Biochemist: The target is an IS1 family transposase from Methanococcales.

Target sequence: MNWIGEFKKKDSEKEIIPNYAGTHIEVDEMYSFIKTKSNKAWIWVAIDKYTGLIVAHKTGDRSEETLKELLKEIPNKIVNKCIFYTDKWKAYNILPKDRHVVGKKYTRRVERVFLTFRSSYARLVRRSIRYSKSKEIHNIILDLLVYFYNEKIMSNYEK

Starting binder: DLRRMLRNIKRRIRELRGELSPRDFIRFMERFLELIADFLEAGGDGDLTEDDFDAAFDEAAASV

A model of the two together, with the target as the first chain:
Amino acid sequence: MNWIGEFKKKDSEKEIIPNYAGTHIEVDEMYSFIKTKSNKAWIWVAIDKYTGLIVAHKTGDRSEETLKELLKEIPNKIVNKCIFYTDKWKAYNILPKDRHVVGKKYTRRVERVFLTFRSSYARLVRRSIRYSKSKEIHNIILDLLVYFYNEKIMSNYEK
Amino acid sequence: DLRRMLRNIKRRIRELRGELSPRDFIRFMERFLELIADFLEAGGDGDLTEDDFDAAFDEAAASV
């Protein structure tokens, strides 16, 4: 889902996204609640620092390969120009050095997203953990959560 | 196919987004997610199906 491109297309007569949208991207990963047979899953999230919008998410392992898949979900105009903000995790070494700022203090937007999921959508998250039998259904639910999270943020901008 | 199901759900949500006020759309989404949680619990050993998502969508859309 190309959230920035979709917002501009949907509201073609009005630019409601700040000029700095897409220029500064936080990336972080957190341990997923999904416990499948013999594996652990990580949820990777890329967030626009100025708008708070989630621009990409991906569930996978903690590898460079999963990060590459996450980056493919970010619009090319953003991913090729933005400044990335991450912690020190070694997978982030694939990011362009001239556009990469390292520091835990710079990834607080991702922390807020996960707190929101645990507080505002707690029932769905707990039920998805407890009752979802497949990784695919869990990923669909996560995709819907992300979409709704972004829609709430966008509704505040449209006010 | 789960990929097709997700595409169809997203398409239906976008169409409804264009028809509802921002306030009613947020109410729709909140109800939709609540119904998904209910169907997850009620399904027992089974997982959600496309019919479950469609039923949740239709009920949530009717509630706004």
């Amino acid at each position: 889902m190309n959230w920035i491109g979709e917002f501009k297309k949907k509201d073609s007569e009005k630019e409601i996204i700040p000029n700095y949208a897409g220029t500064h991207i936080e990336v972080d990963e957190m341990y997923s609640f999904i416990k499948t047979k013999s594996n652990k899953a990580w949820i990777w999230v890329a967030i626009d620092k100025y708008t708070g919008l989630i621009v990409a998410h991906k569930t996978g392992d903690r590898s460079e390969e999963t990060l590459k898949e996450l980056l493919k979900e970010i619009p090319n105009k953003i991913v090729n120009k933005c400044i990335f903000y991450t912690d020190k995790w070694k997978a982030y070494n694939i990011l362009p050095k001239d556009r990469h700022v390292v520091g835990k203090k710079y990834t607080r937007r991702v922390e807020r997203v996960f707190l929101t999921f645990r507080s505002s959508y707690a029932r769905l998250v707990r039920r998805s953990i407890r009752y979802s039998k497949s990784k695919e259904i869990h990923n669909i639910i996560l995709d819907l959560l992300v979409y709704f999270y972004n829609e709430k943020i966008m509704s505040n901008y449209e006010k | 196919d789960l990929r097709r199901m997700l595409r169809n759900i997203k398409r239906r949500i976008r169409e409804l987004r264009g028809e509802l006020s921002p306030r009613d759309f947020i109410r729709f989404m909140e109800r939709f997610l609540e119904l998904i949680a209910d169907f997850l619990e009620a399904g027992g050993d089974g997982d959600l199906t496309e019919d479950d998502f469609d039923a949740a969508f239709d009920e949530a859309a009717a509630s706004v």

Structural biologist: Every structure and effect on binding here is computed, presumably a reasonable guess but not a measurement.

Biochemist: Should R17F be avoided?

Structural biologist: Yes, predicted binding drops sharply. Binder R17, on helix 1, forms salt bridges with target E151 and E158, despite lying near the target's positive K10. Phenylalanine cannot pair with those acids, which may explain the loss, but the variant has no reliable placement from which to read new contacts. The starting binder remains the running best.

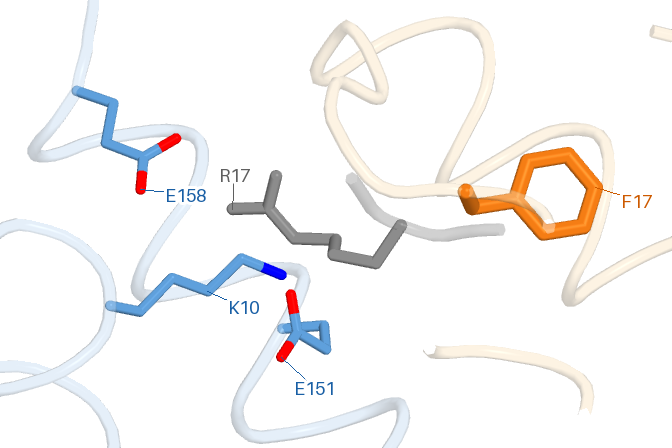
R17F laid onto the earlier pose near target K10, E151 and E158, with the old side chain gray, the new one orange and target residues blue. The close-ups each come from a single predicted structure, whose polar contacts are dashed; the text counts only contacts that most of the models share.

Biochemist: Is the I9P+F25Y variant predicted to bind more strongly than the running best?

Structural biologist: No, more weakly. Binder I9 only grazes target L144, and proline makes no lasting contact. On helix 2, F25 rests against target Y147 and E151, whereas tyrosine hydrogen-bonds to E151, and the binder shifts position. Proline could distort helix 1, though this pair cannot separate the two effects.

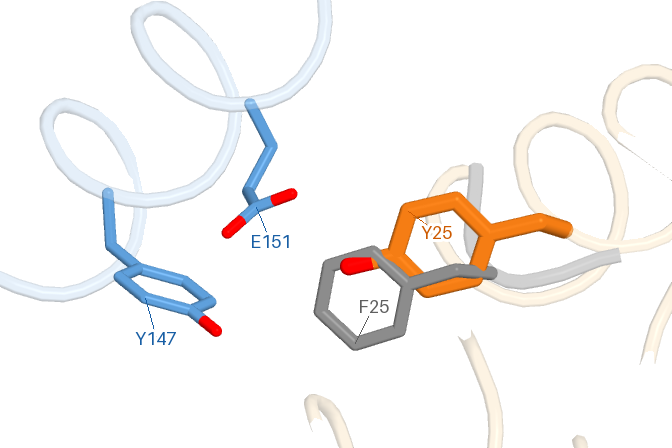
F25Y beside target Y147 and E151.

Biochemist: In predicted binding, is L6Y+I26F an improvement or a regression?

Structural biologist: An improvement, and it becomes the running best. On helix 1, L6 touches only target I140; tyrosine also reaches L144 and D143, hydrogen-bonding to the latter, although binder K10 loses its salt bridge there. On helix 2, F26 keeps isoleucine's contacts with target F148 and K152 and adds E151 and S155. Both rings cover more surface, and either or both could account for the gain.

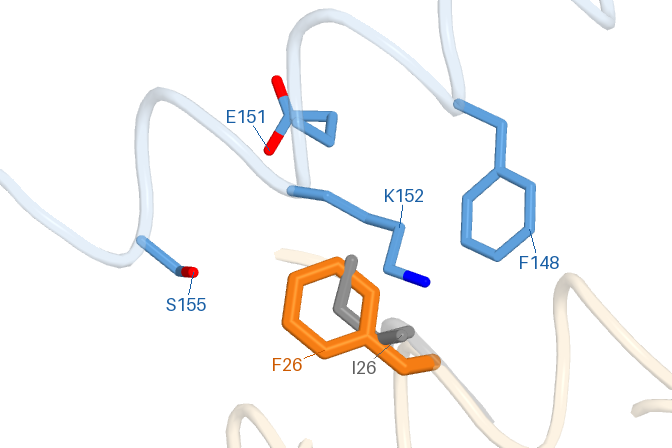
I26F with target F148, E151, K152 and S155.

Biochemist: Should we steer clear of M29H?

Structural biologist: Not necessarily; it is predicted to be neutral. Methionine on helix 2 lies against target Y147 and F148, while histidine keeps only F148. Binder I13, F25 and F32 pick up that ring as F26 and E30 lose it, so the rearrangements may cancel out. M29 stays.

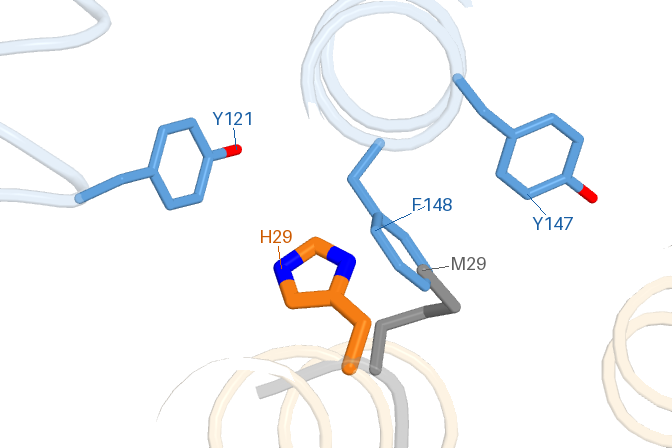
M29H near target Y121, Y147 and F148.

Biochemist: Is Y6M+F26E expected to be a stronger binder than the running best?

Structural biologist: No, weaker. Methionine still touches target I140, D143 and L144 but cannot supply tyrosine's hydrogen bond. E26 trades the ring's broad packing for a salt bridge with target K152. An exposed charge pair may be poor compensation, though both rings go at once and neither loss is isolated.

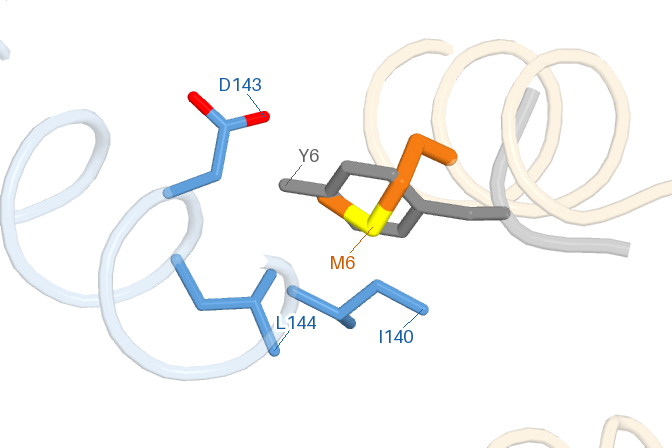
Y6M against target I140, D143 and L144.

Biochemist: Does L2Q+R3I come out as an improvement or a regression?

Structural biologist: Neither; predicted binding is on par. At the start of helix 1, L2 sits against target E136 and I137, which glutamine merely brushes. R3 hardly reaches E136, and isoleucine finds no stable partner. This tip seems to contribute little in this design, and the running best is unchanged.

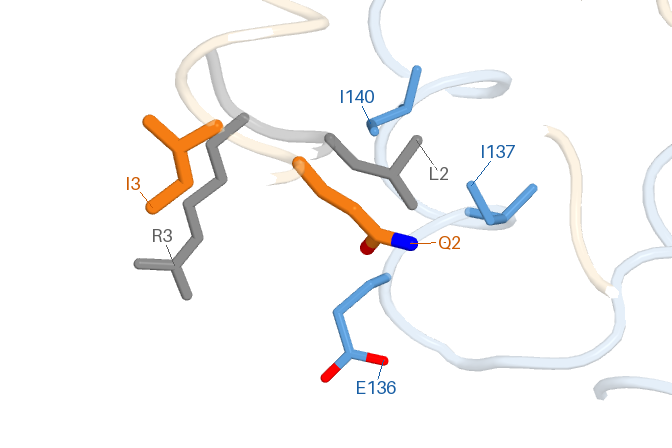
L2Q+R3I near target E136, I137 and I140.

Biochemist: Should L40M be avoided?

Structural biologist: No, it boosts predicted binding and is carried forward. On helix 2, leucine contacts target R127 and Y131. Methionine keeps R127, gives up Y131, and reaches L124, K133 and I141. Its longer, flexible chain plausibly fits better between those hydrophobic residues. Elsewhere, binder K10 regains its salt bridge with target D143, and I13 and F32 replace F26 and E30 against target F148.

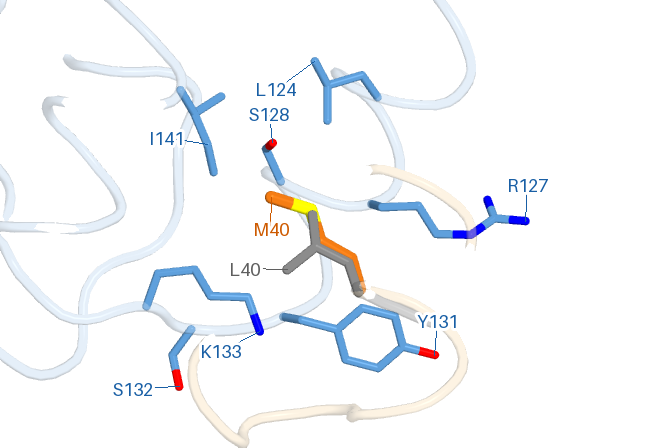
L40M among target L124, R127, Y131, K133 and I141.

Biochemist: Does F28W+M29R bind more strongly than the new running best in the predictions?

Structural biologist: No, more weakly. On helix 2, F28 has no consistent target contact, while tryptophan reaches target F148. Arginine touches F148 just as methionine does. However, binder F26 loses target E151 and K152, so the added contact may come at the expense of neighbouring packing.

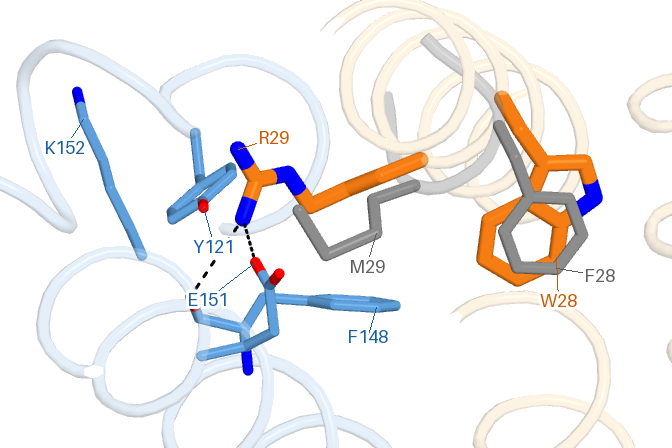
F28W+M29R near target Y121, F148, E151 and K152.

Biochemist: Is M29R alone an improvement or a regression?

Structural biologist: A predicted regression, so arginine does harm without the tryptophan. It still meets target F148, but binder F26 comes away from target E151, K152 and S155. A long, positive side chain may sit badly by this aromatic patch and K152, whereas the smaller, mostly uncharged histidine is tolerated in the earlier background.

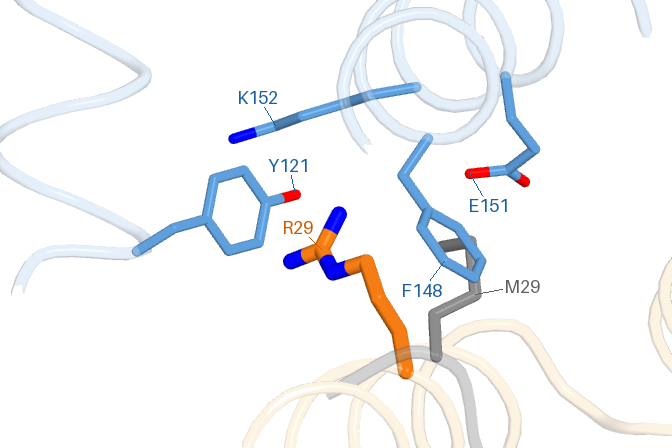
M29R near target Y121, F148, E151 and K152.

Biochemist: Is D45E+D47Y something to avoid?

Structural biologist: Yes, predicted binding drops. Both aspartates lie in the loop after binder helix 2. D45 hydrogen-bonds to target S132 and, through its backbone, K37; glutamate only skims K133. D47 bonds to the side chain and backbone of target S134 and touches I137; tyrosine simply leans on K133. Short side chains seem suited to this close polar network, though the blame cannot be divided.

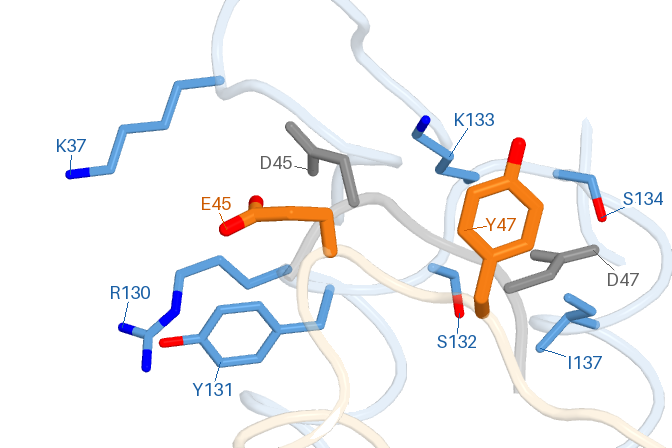
D45E+D47Y near target K37, S132, K133, S134 and I137.

Biochemist: Is R3Y predicted to be stronger than the running best?

Structural biologist: No, weaker. In the running best, R3 makes a backbone hydrogen bond with target E136, which gives way to tyrosine packing. Farther off, binder M40 and G44 lose target K133, and D45 loses K37. The ring may nudge the binder enough to loosen its loop. With isoleucine tolerated earlier alongside L2Q, arginine itself need not be essential.

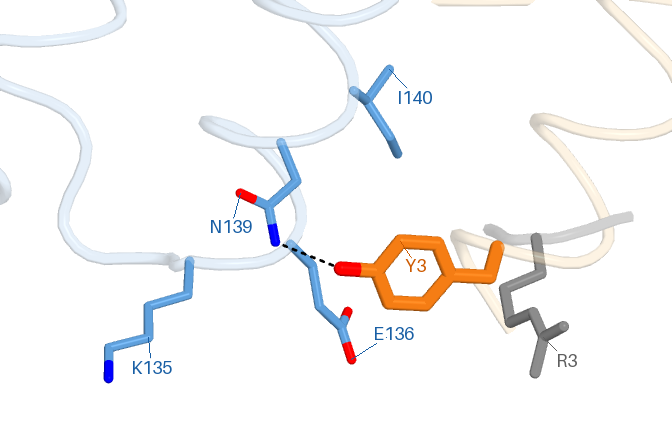
R3Y near target K135, E136, N139 and I140.

Biochemist: Is Y6L+M29L an improvement or a regression?

Structural biologist: A large regression in predicted binding. Y6 now hydrogen-bonds to both target D143 and the backbone of L144. Leucine touches I140 and D143 but loses both bonds and the L144 packing. L29 retains target F148, while binder I13 and F32 leave it. Removing tyrosine is a plausible cause, but branched leucine at 29 could contribute too.

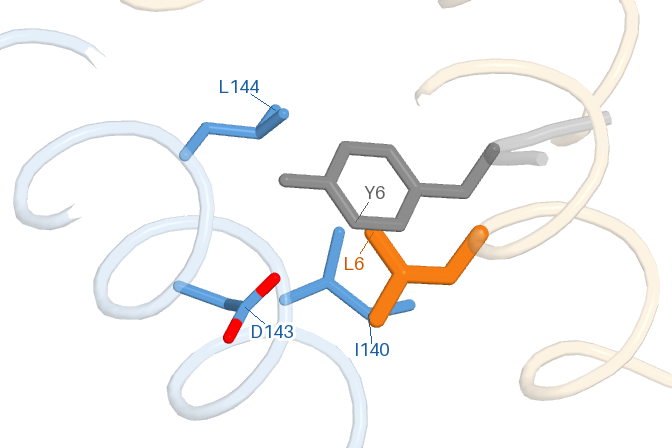
Y6L against target I140, D143 and L144.

Biochemist: Should L48N be avoided?

Structural biologist: Yes, binding is expected to fall. L48, in the binder loop, nestles against target I137, and polar asparagine holds no contact. Binder Y6 also loses its bond to target L144, and K10 its bridge to D143. Leucine probably provides a hydrophobic anchor that helps seat the rest.

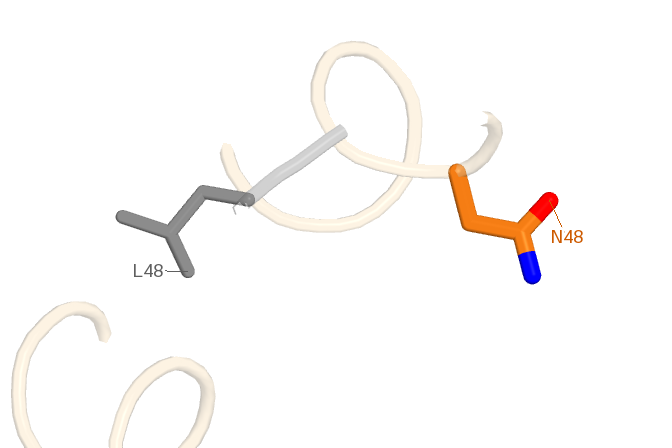
L48N, with the old binder laid onto the new pose and no target residue close enough to draw.

Biochemist: Is E41K+D47Y a stronger binder than the running best, as modelled?

Structural biologist: No, weaker. E41, on helix 2, forms a salt bridge with target R127; lysine brings a like charge and scarcely touches it. Y47 loses aspartate's hydrogen bonds to target S134 and finds no replacement. Either could hurt, and D47Y again comes with a second mutation, so its own cost is uncertain.

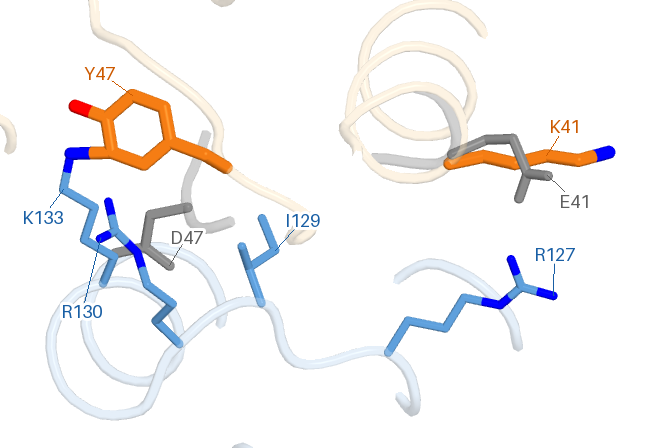
E41K+D47Y near target R127, I129, R130 and K133, with the old binder laid onto the new pose.

Biochemist: Is I36L an improvement or a regression?

Structural biologist: A predicted regression. I36, on helix 2, packs against target L124; leucine loses that and makes only glancing contact with I141 and L144. Binder Y6 and K10 also lose their polar links to target L144 and D143, respectively. The two isomers are similarly hydrophobic, so the position of the branch probably matters.

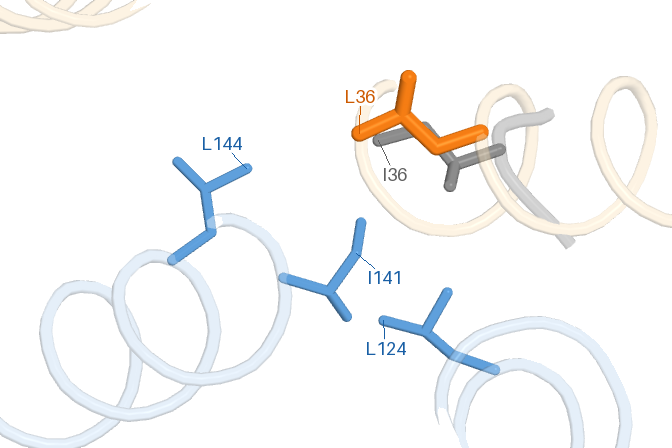
I36L among target L124, I141 and L144.

Biochemist: Should we avoid R14H?

Structural biologist: Not necessarily; the predicted effect is neutral. On helix 1, R14 sits near the like charge of target K9, and histidine has no persistent contact. Any relief of repulsion may be offset by binder L2 and R3 losing target E136, or the position may simply matter little. R14 stays.

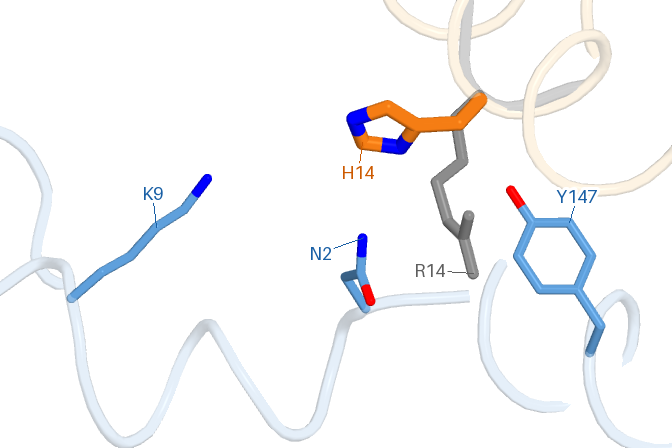
R14H near target N2, K9 and Y147.

Biochemist: Is Y6N+G46D predicted to bind more strongly than the running best?

Structural biologist: No, far more weakly. Asparagine keeps only target I140, losing tyrosine's packing and hydrogen bonds at D143 and L144. In the binder loop, G46 makes a backbone hydrogen bond to target K133, which aspartate barely reaches despite its opposite charge. The loop may need glycine's flexibility, but either mutation could drive the drop.

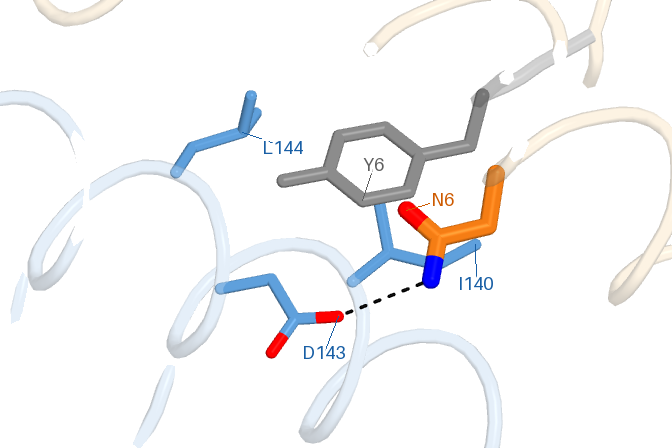
Y6N against target I140, D143 and L144.

Biochemist: Which design is best overall?

Structural biologist: The one carrying L6Y+I26F+L40M. It is predicted to bind far better than the start, with a confidently modelled interface.

Final binder: DLRRMYRNIKRRIRELRGELSPRDFFRFMERFLELIADFMEAGGDGDLTEDDFDAAFDEAAASV

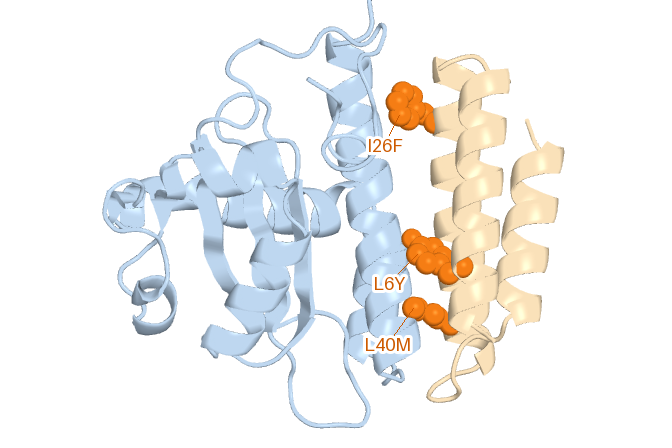
The final complex, with the target pale blue, the binder pale orange and side chains that differ from the start as orange spheres.

Biochemist: What does this target want from a binder?

Structural biologist: The predictions favor hydrophobic coverage of target L124, I137, I140, I141, L144 and F148. On the binder, that means flexible methionine at 40, isoleucine at 36 and leucine at 48, with M29, F32 and L33 around target F148. They also favor tyrosine at 6, which both packs and hydrogen-bonds, together with phenylalanine at 26, although those two are never changed alone.

Around that core, the favored design matches charges: binder R17 with target E151 and E158, K10 with D143, D38 with R123, and E41 with R127. Its loop holds target S132 to S134 through glycines and short aspartates. Binder positions 2 and 14 appear more forgiving.

The predictions argue against phenylalanine at 17, tyrosine at 3, arginine at 29, leucine at 36 and asparagine at 48. From paired mutations, they more tentatively discourage replacing Y6 or F26, putting proline in helix 1, reversing the charge at 41, or enlarging the loop residues at 45 to 47.